Engineer: What surface does this nanobody cover? The target is the CARD domain of human caspase recruitment domain-containing protein 11.

Its sequence is: EEDALWENVECNRHMLSRYINPAKLTPYLRQCKVIDEQDEDEVLNAPMLPSKINRAGRLLDILHTKGQRGYVVFLESLEFYYPELYKLVTGKE

The starting nanobody is: QLQLVESGGGLVQAGGSMRLSCAASRNIDDYIMGWHRQAPGKQRELVAKILGDLTLYADSVKGRFTISRDNTKNTVYLQMNSLKVEDTAVYYCAAYDLDDEEYYWGQGTQVTVSS

Predicted complex (target, then binder):
């Protein structure tokens, strides 16, 4: 069930990683407490993540570890900051 | 400035088929491309959109219309099958830039479906 929710995100991982900027989403994710300061630092500031695509991928990996809560809050952040991408990923008009 | 030019519209009998094309003035890889339509006296409505391999269709056209793209030609297509009188509208090509959050529109092409 948890894996089924994240399967949709994983099917769209390439598109999500290409088009989202993690720095745009992490303040909301912090406010909702789905990620903490260490998570945010790892995503935004780690020297081993030199590109936006790598940082987006790491953010998605971290959110996946948060289960259903990670999925729900991620989709909320996507709806708020990338509404047209949200519609495509979820199939909503 | 991204420019979009539609072609392929015209008159067709109900049950028939028609293919619309939208030529873009530059690379479209990073745009959400789409088709919208506006019937007389109605608001413009989404018909279909595409980004990469992801597609979305309005319920009223699912199974009858297919959006596709050819990035080597910077062109988006709308294949319209099993046309109905209610599909009569001006069809507009649209491109949405995720970075700028701006829409670019073509001039529109008339599709008229006769019974």
């Amino acid at each position: 069930e948890e894996d089924a929710l994240w399967e949709n995100v994983e099917c769209n991982r390439h598109m999500l990683s290409r088009y989202i900027n993690p720095a745009k989403l992490t303040p909301y994710l912090r406010q909702c407490k789905v990620i903490d300061e260490q998570d945010e630092d790892e995503v935004l500031n780690a020297p081993m993540l030199p590109s936006k695509i790598n940082r987006a991928g790491r953010l998605l990996d971290i959110l996946h570890t948060k289960g259903q809560r990670g999925y729900v809050v991620f989709l909320e952040s996507l709806e708020f900051y990338y509404p047209e991408l949200y519609k495509l990923v979820t199939g909503k008009e | 400035q991204l420019q979009l030019v539609e072609s392929g519209g015209g008159l067709v009998q109900a049950g028939g088929s028609m293919r619309l094309s939208c030529a873009a003035s530059r690379n479209i890889d990073d745009y959400i491309m789409g088709w919208h339509r506006q019937a007389p006296g109605k608001q413009r409505e989404l018909v279909a959109k595409i980004l990469g391999d992801l597609t979305l269709y309005a319920d009223s056209v699912k199974g009858r219309f297919t959006i596709s793209r050819d990035n080597t030609k910077n062109t988006v297509y709308l294949q319209m099958n099993s046309l109905k009188v209610e599909d009569t509208a001006v069809y507009y090509c649209a491109a949405y830039d995720l970075d700028d959050e701006e829409y670019y529109w073509g001039q529109g092409t008339q599709v008229t479906v006769s019974s």

Analyst: It covers a mostly helical surface where the target's Met15, Tyr19 and Leu88 offer nonpolar contact, alongside its charged Arg18, Lys24 and Glu84. The binder's Leu51, in CDR2, rests against all of the first three, while its Asp30, Glu101 and Lys49 form salt bridges with the charged residues, respectively. Numbering runs sequentially along each chain and follows no antibody scheme. Every structure and binding effect here is inferred by computation, not observed.

Engineer: Call the best design at each point the template. What happens when the binder's Glu101 goes to Gln?

Analyst: Predicted affinity increases, and this mutant becomes the template. Glu101, in CDR3, forms a salt bridge with the target's Lys24. Glutamine is similar in size but uncharged, so it gives up that pairing and only grazes the target's Tyr81. The contacts don't explain the gain, although an exposed salt bridge can be worth little, since both charges are already well solvated by water.

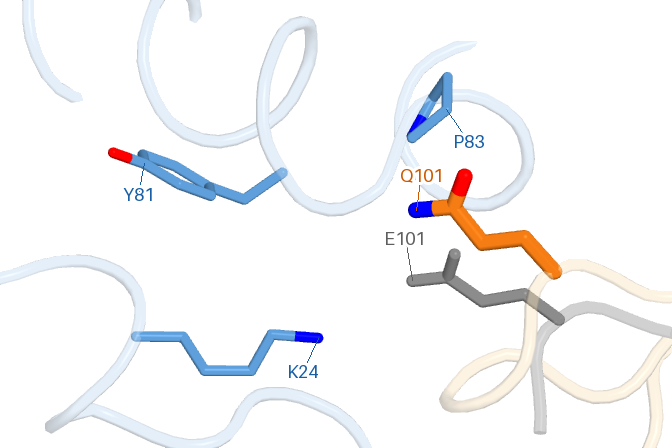
Glu101 to Gln, with the old side chain in gray, the new one in orange, and the target's Lys24, Tyr81 and Pro83 in blue. Only one of the repeated predictions is pictured each time, with dashes for its possible hydrogen bonds; the text follows the consensus of the predictions, so the two can differ.

Engineer: How about Leu51 to Phe together with Leu56 to Glu, both in CDR2?

Analyst: That mutant is far inferior by the score, so the template stays. In the template, Leu51 lies against the target's Tyr19 and Leu88, and Leu56 against its Gly91 and Glu93. The mutant can't be placed reliably on the target, leaving no new contacts to read. A phenyl ring may crowd the leucine's space, and a glutamate may be repelled by the target's Glu93, but this pair can't separate those possibilities.

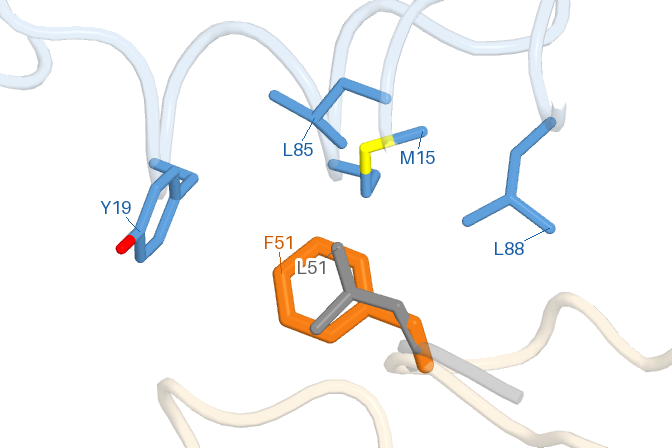
Leu51 to Phe, shown with the target's Met15, Tyr19, Leu85 and Leu88.

Engineer: And Asp53 to Val, in the same loop?

Analyst: It is predicted to be neutral and isn't carried forward. Aspartate and valine both just brush the target's Met15. Valine is the better chemical match for methionine, but that presumably counts for little when the side chains hardly meet.

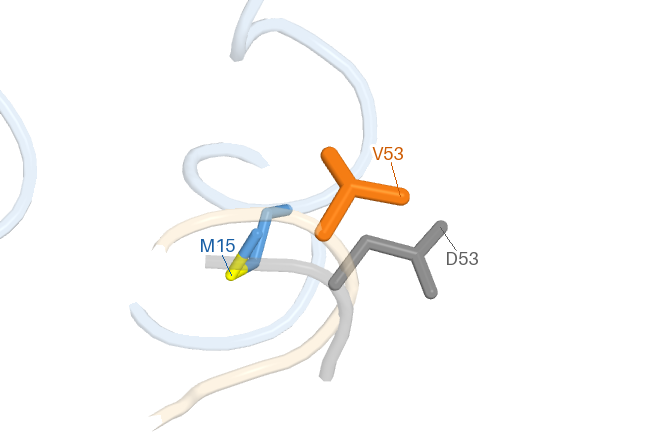
Asp53 to Val beside the target's Met15.

Engineer: What comes of Gly52 to Glu in CDR2, with Tyr103 to Trp in CDR3?

Analyst: Computed binding goes up slightly, and both substitutions enter the template. Gly52 makes only glancing contact with the target's Met15 and Tyr19. Glutamate reaches further, forming a salt bridge with the target's Arg18, hydrogen bonding to its His14 and Tyr19, and leaning on that tyrosine. At binder position 103, the larger ring turns a faint touch into close contact with the target's Glu84. Meanwhile, the binder's Leu54 loses contact with the target's Met15. Either substitution could account for the small gain.

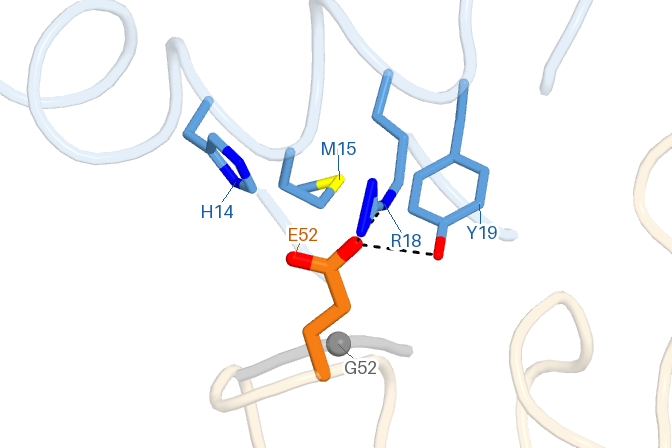
Gly52 to Glu, with the target's His14, Met15, Arg18 and Tyr19.

Engineer: In CDR1, what does Ile32 to Val do?

Analyst: Predicted affinity decreases, so isoleucine stays. Ile32 spans the target's Glu84 and Leu88, whereas valine, one carbon smaller, reaches only Leu88. The binder's Asp30 and Glu52 also stop resting against the target's Tyr19. Glu52 gains contact with the target's Met15, and the binder's Leu54 with the target's Val89, apparently without making up the loss. The likely lesson is that this spot needs isoleucine's reach.

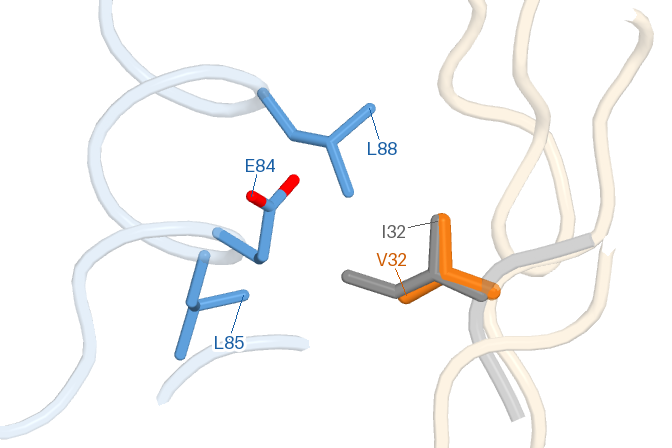
Ile32 to Val near the target's Glu84, Leu85 and Leu88.

Engineer: What about Glu52 to Thr?

Analyst: It is probably deleterious in the prediction, and the template keeps glutamate. Threonine still lies against the target's Tyr19, but the salt bridge to its Arg18 and the hydrogen bonds to its His14 and Tyr19 disappear. The binder's Leu54 picks up the target's Val89. An uncertain decline is weak evidence that those polar bonds matter, since threonine itself may simply fit less well.

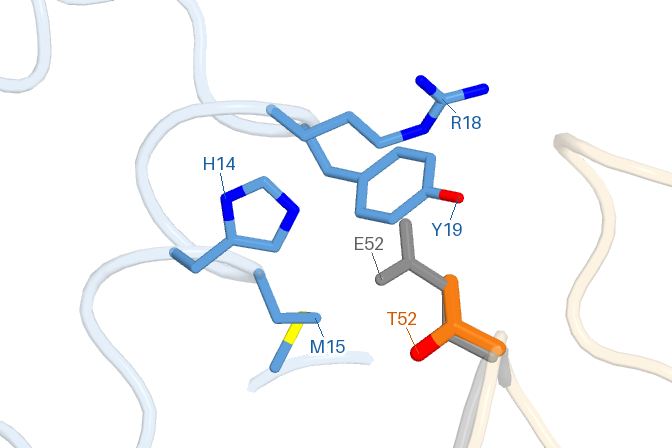
Glu52 to Thr, facing the target's His14, Met15, Arg18 and Tyr19.

Engineer: Suppose Leu51 to Phe is paired with Tyr96 to Asn, in CDR3.

Analyst: The mutant is far less likely to bind, by the model, and is set aside. In the template, Leu51 sits among the target's Met15, Tyr19 and Leu88, and Tyr96 lies against its Glu84. No dependable bound arrangement emerges for the mutant. Both mutants carrying Phe51 fall sharply, which suggests that the rigid ring is too bulky there. Each has a second substitution, though, so phenylalanine is only a suspect.

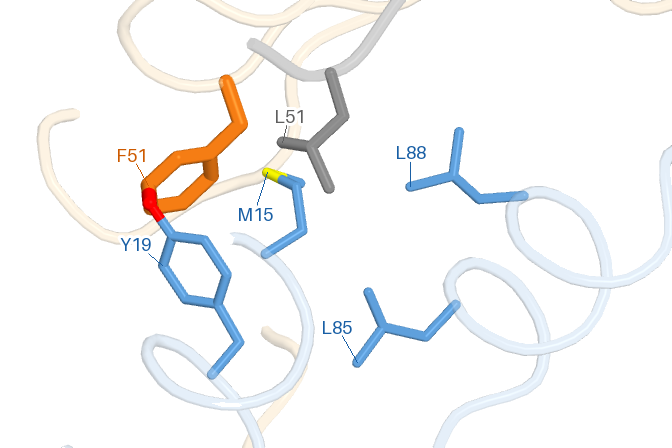
Leu51 to Phe among the target's Met15, Tyr19, Leu85 and Leu88.

Engineer: How does Leu56 to Arg fare?

Analyst: It is superior by the score and becomes the template. Leu56 contacts only the target's Gly91. Arginine keeps that contact, lies along the target's Leu88, and hydrogen bonds to the backbone of Leu88 and Val89. Those target residues are near the end of a helix, where carbonyl oxygens often lack partners, so a long, positive hydrogen bond donor plausibly suits them. Elsewhere, the binder's Leu54 regains the target's Met15, while the binder's Lys49 loses its salt bridge to the target's Glu84.

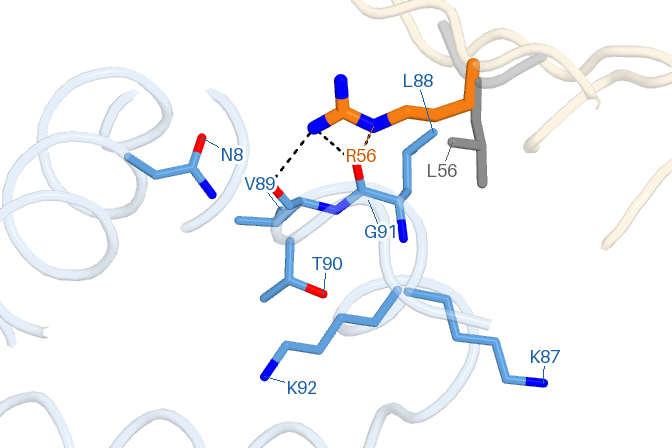
Leu56 to Arg, with target residues including Leu88, Val89 and Gly91.

Engineer: What if Trp103 goes back to Tyr?

Analyst: Computed binding goes down, so tryptophan is retained. Tyrosine hydrogen bonds to the target's Glu84 where tryptophan presses against it. The binder also gains a backbone hydrogen bond from Asp29 to the target's Tyr19, a salt bridge from Lys49 to the target's Glu84, and contact from Leu54 to the target's Asn12, all without rescuing it. This reversal isolates position 103, and suggests that the broad indole surface is worth more here than the added polar bonds.

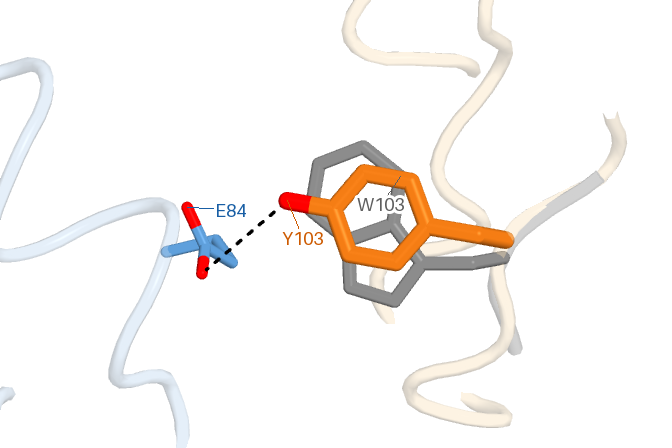
Trp103 to Tyr next to the target's Glu84.

Engineer: And Glu52 to Val combined with Gln101 to Gly?

Analyst: Predicted affinity is about unchanged, and neither is kept. Valine stays against the target's Tyr19 but loses glutamate's hydrogen bond to it, along with the salt bridge to the target's Arg18 and contact with its Met15. Glycine drops the hydrogen bond that Gln101 now makes to the backbone of the target's Tyr81, and the binder's Arg56 leaves the target's Gly91. In exchange, the binder's Asp29 and Asp53 hydrogen bond to the target's Tyr19 and His14, respectively, and the binder's Leu98 meets the target's Leu85. The losses may be minor, or the gains may offset them.

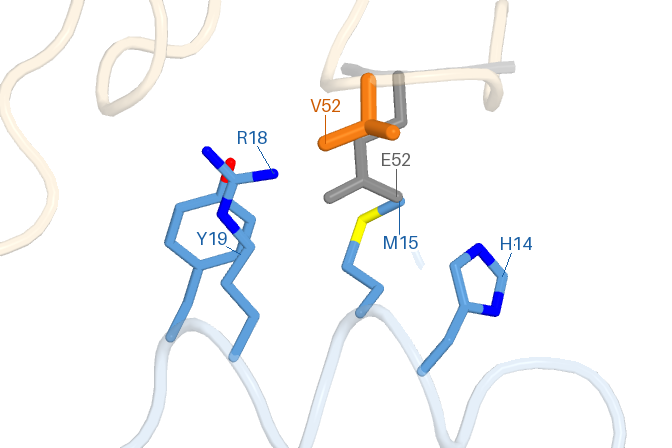
Glu52 to Val alongside the target's His14, Met15, Arg18 and Tyr19.

Engineer: What is the effect of Glu102 to Asp, in CDR3?

Analyst: The mutant is about level by the score, and the template stands. Neither side chain has a consistent contact with the target, so shortening it while keeping its charge gives the interface little to respond to.

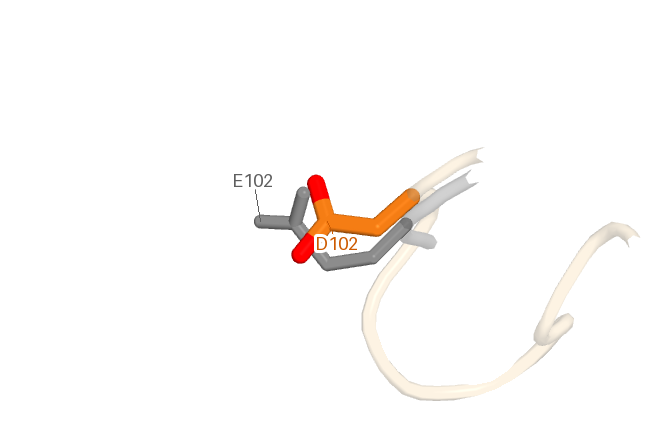
Glu102 to Asp, with no target residue close enough to be drawn.

Engineer: What about Asp30 to Thr, in CDR1?

Analyst: That substitution is predicted to be neutral, and aspartate remains. Asp30 forms a salt bridge with the target's Arg18, and both touches and hydrogen bonds to its Tyr19. Threonine holds no lasting contact, and the binder's Arg56 also stops lying along the target's Leu88. The contacts would suggest a loss, so these interactions seem to contribute less than their appearance implies.

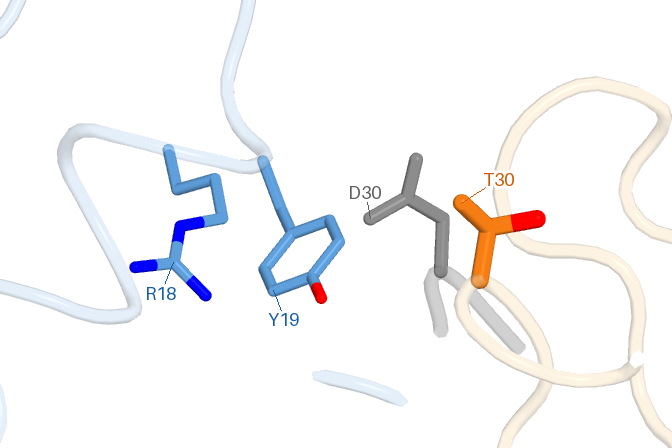
Asp30 to Thr, with the target's Arg18 and Tyr19.

Engineer: How does the model treat Leu98 to Ile, in CDR3?

Analyst: It is predicted to be beneficial and joins the template. Leucine contacts the target's Tyr19, while isoleucine contacts both that ring and the target's Tyr82. The binder's Asp29 also gains a backbone hydrogen bond to the target's Tyr19. Leucine and isoleucine have the same atoms but branch at different points, so the gain probably comes from a shape better matched to the two aromatic rings.

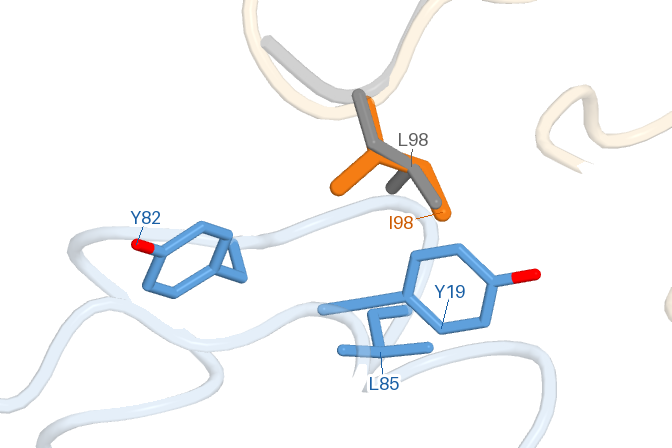
Leu98 to Ile near the target's Tyr19, Tyr82 and Leu85.

Engineer: What follows from Glu52 to Tyr?

Analyst: This mutant is inferior by the score and isn't adopted. Tyrosine spreads across the target's His14, Met15, Arg18 and Tyr19, with a hydrogen bond to Arg18 replacing glutamate's salt bridge and its hydrogen bond to Tyr19. However, the binder's Leu54 loses the target's Met15, and Ile98 loses the target's Tyr82. The large ring may make its own contacts at the expense of the fit elsewhere.

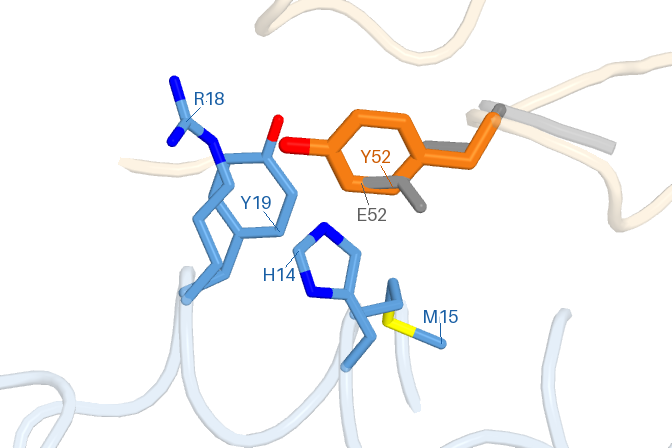
Glu52 to Tyr, shown with the target's His14, Met15, Arg18 and Tyr19.

Engineer: And Glu52 to Ala?

Analyst: Computed binding holds about steady, so the template is unchanged. Alanine only skims the target's Tyr19, with no hydrogen bond to it and no salt bridge to the target's Arg18. The binder's Gln101 gains contact with the target's Pro83, while Leu54 loses the target's Met15. Glutamate's polar bonds therefore look dispensable, and their loss alone is unlikely to explain the decline with tyrosine or the probable one with threonine.

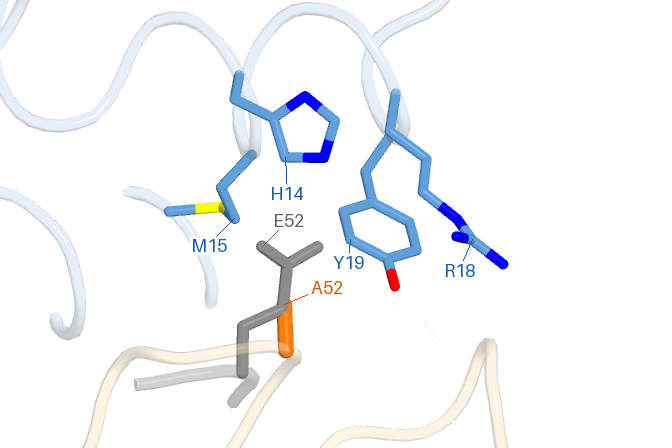
Glu52 to Ala, opposite the target's His14, Met15, Arg18 and Tyr19.

Engineer: What happens with Asp30 to Ser plus Tyr96 to Gln?

Analyst: The mutant is less likely to bind, by the model, and neither substitution is kept. Serine loses the salt bridge to the target's Arg18 and scarcely reaches its Tyr19. Glutamine still contacts the target's Glu84, as Tyr96 does. The binder's Asp29 takes over the pairing with Arg18, and its Ile32 shifts from the target's Leu88 to Leu85. Since threonine is tolerated at binder position 30, losing the ring at 96 is the likelier cause, though no mutant isolates it.

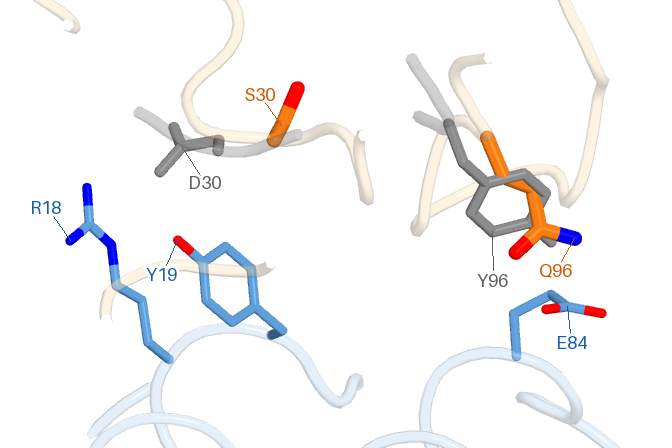
Asp30 to Ser and Tyr96 to Gln, with the target's Arg18, Tyr19 and Glu84.

Engineer: Which design comes out best overall?

Analyst: The one carrying Gly52 to Glu, Leu56 to Arg, Leu98 to Ile, Glu101 to Gln and Tyr103 to Trp. It is far superior to the start by the score, and its interface is predicted with moderate confidence.

Its sequence is: QLQLVESGGGLVQAGGSMRLSCAASRNIDDYIMGWHRQAPGKQRELVAKILEDLTRYADSVKGRFTISRDNTKNTVYLQMNSLKVEDTAVYYCAAYDIDDQEWYWGQGTQVTVSS

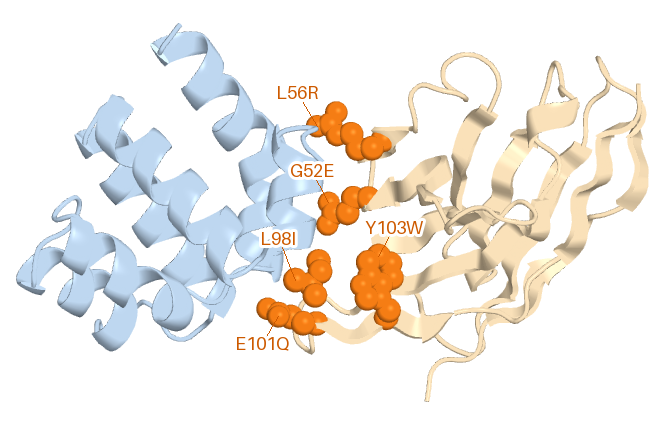
The whole final complex, with the target in pale blue, the binder in pale orange, and side chains that differ from the start as orange spheres.

Engineer: So what does this target want from a binder?

Analyst: The predictions favor well-fitted aliphatic side chains over the target's Met15, Tyr19, Tyr82 and Leu88, supplied by the binder's Ile32, Leu51, Leu54 and Ile98. They favor aromatic surface against the target's Glu84, from Trp103 and possibly Tyr96. They also prefer arginine at binder position 56, donating hydrogen bonds to the target's helix end, and neutral glutamine over glutamate at 101. Salt bridges to the target's Arg18 from binder positions 30 and 52 each appear optional, and the substitutions at 53 and 102 make little difference.

For predicted affinity, avoid shrinking the binder's Ile32 or Trp103, and avoid tyrosine, and probably threonine, at 52. Treat phenylalanine at 51, glutamate at 56 and smaller polar residues at 96 as risks, remembering that each appears only alongside another substitution.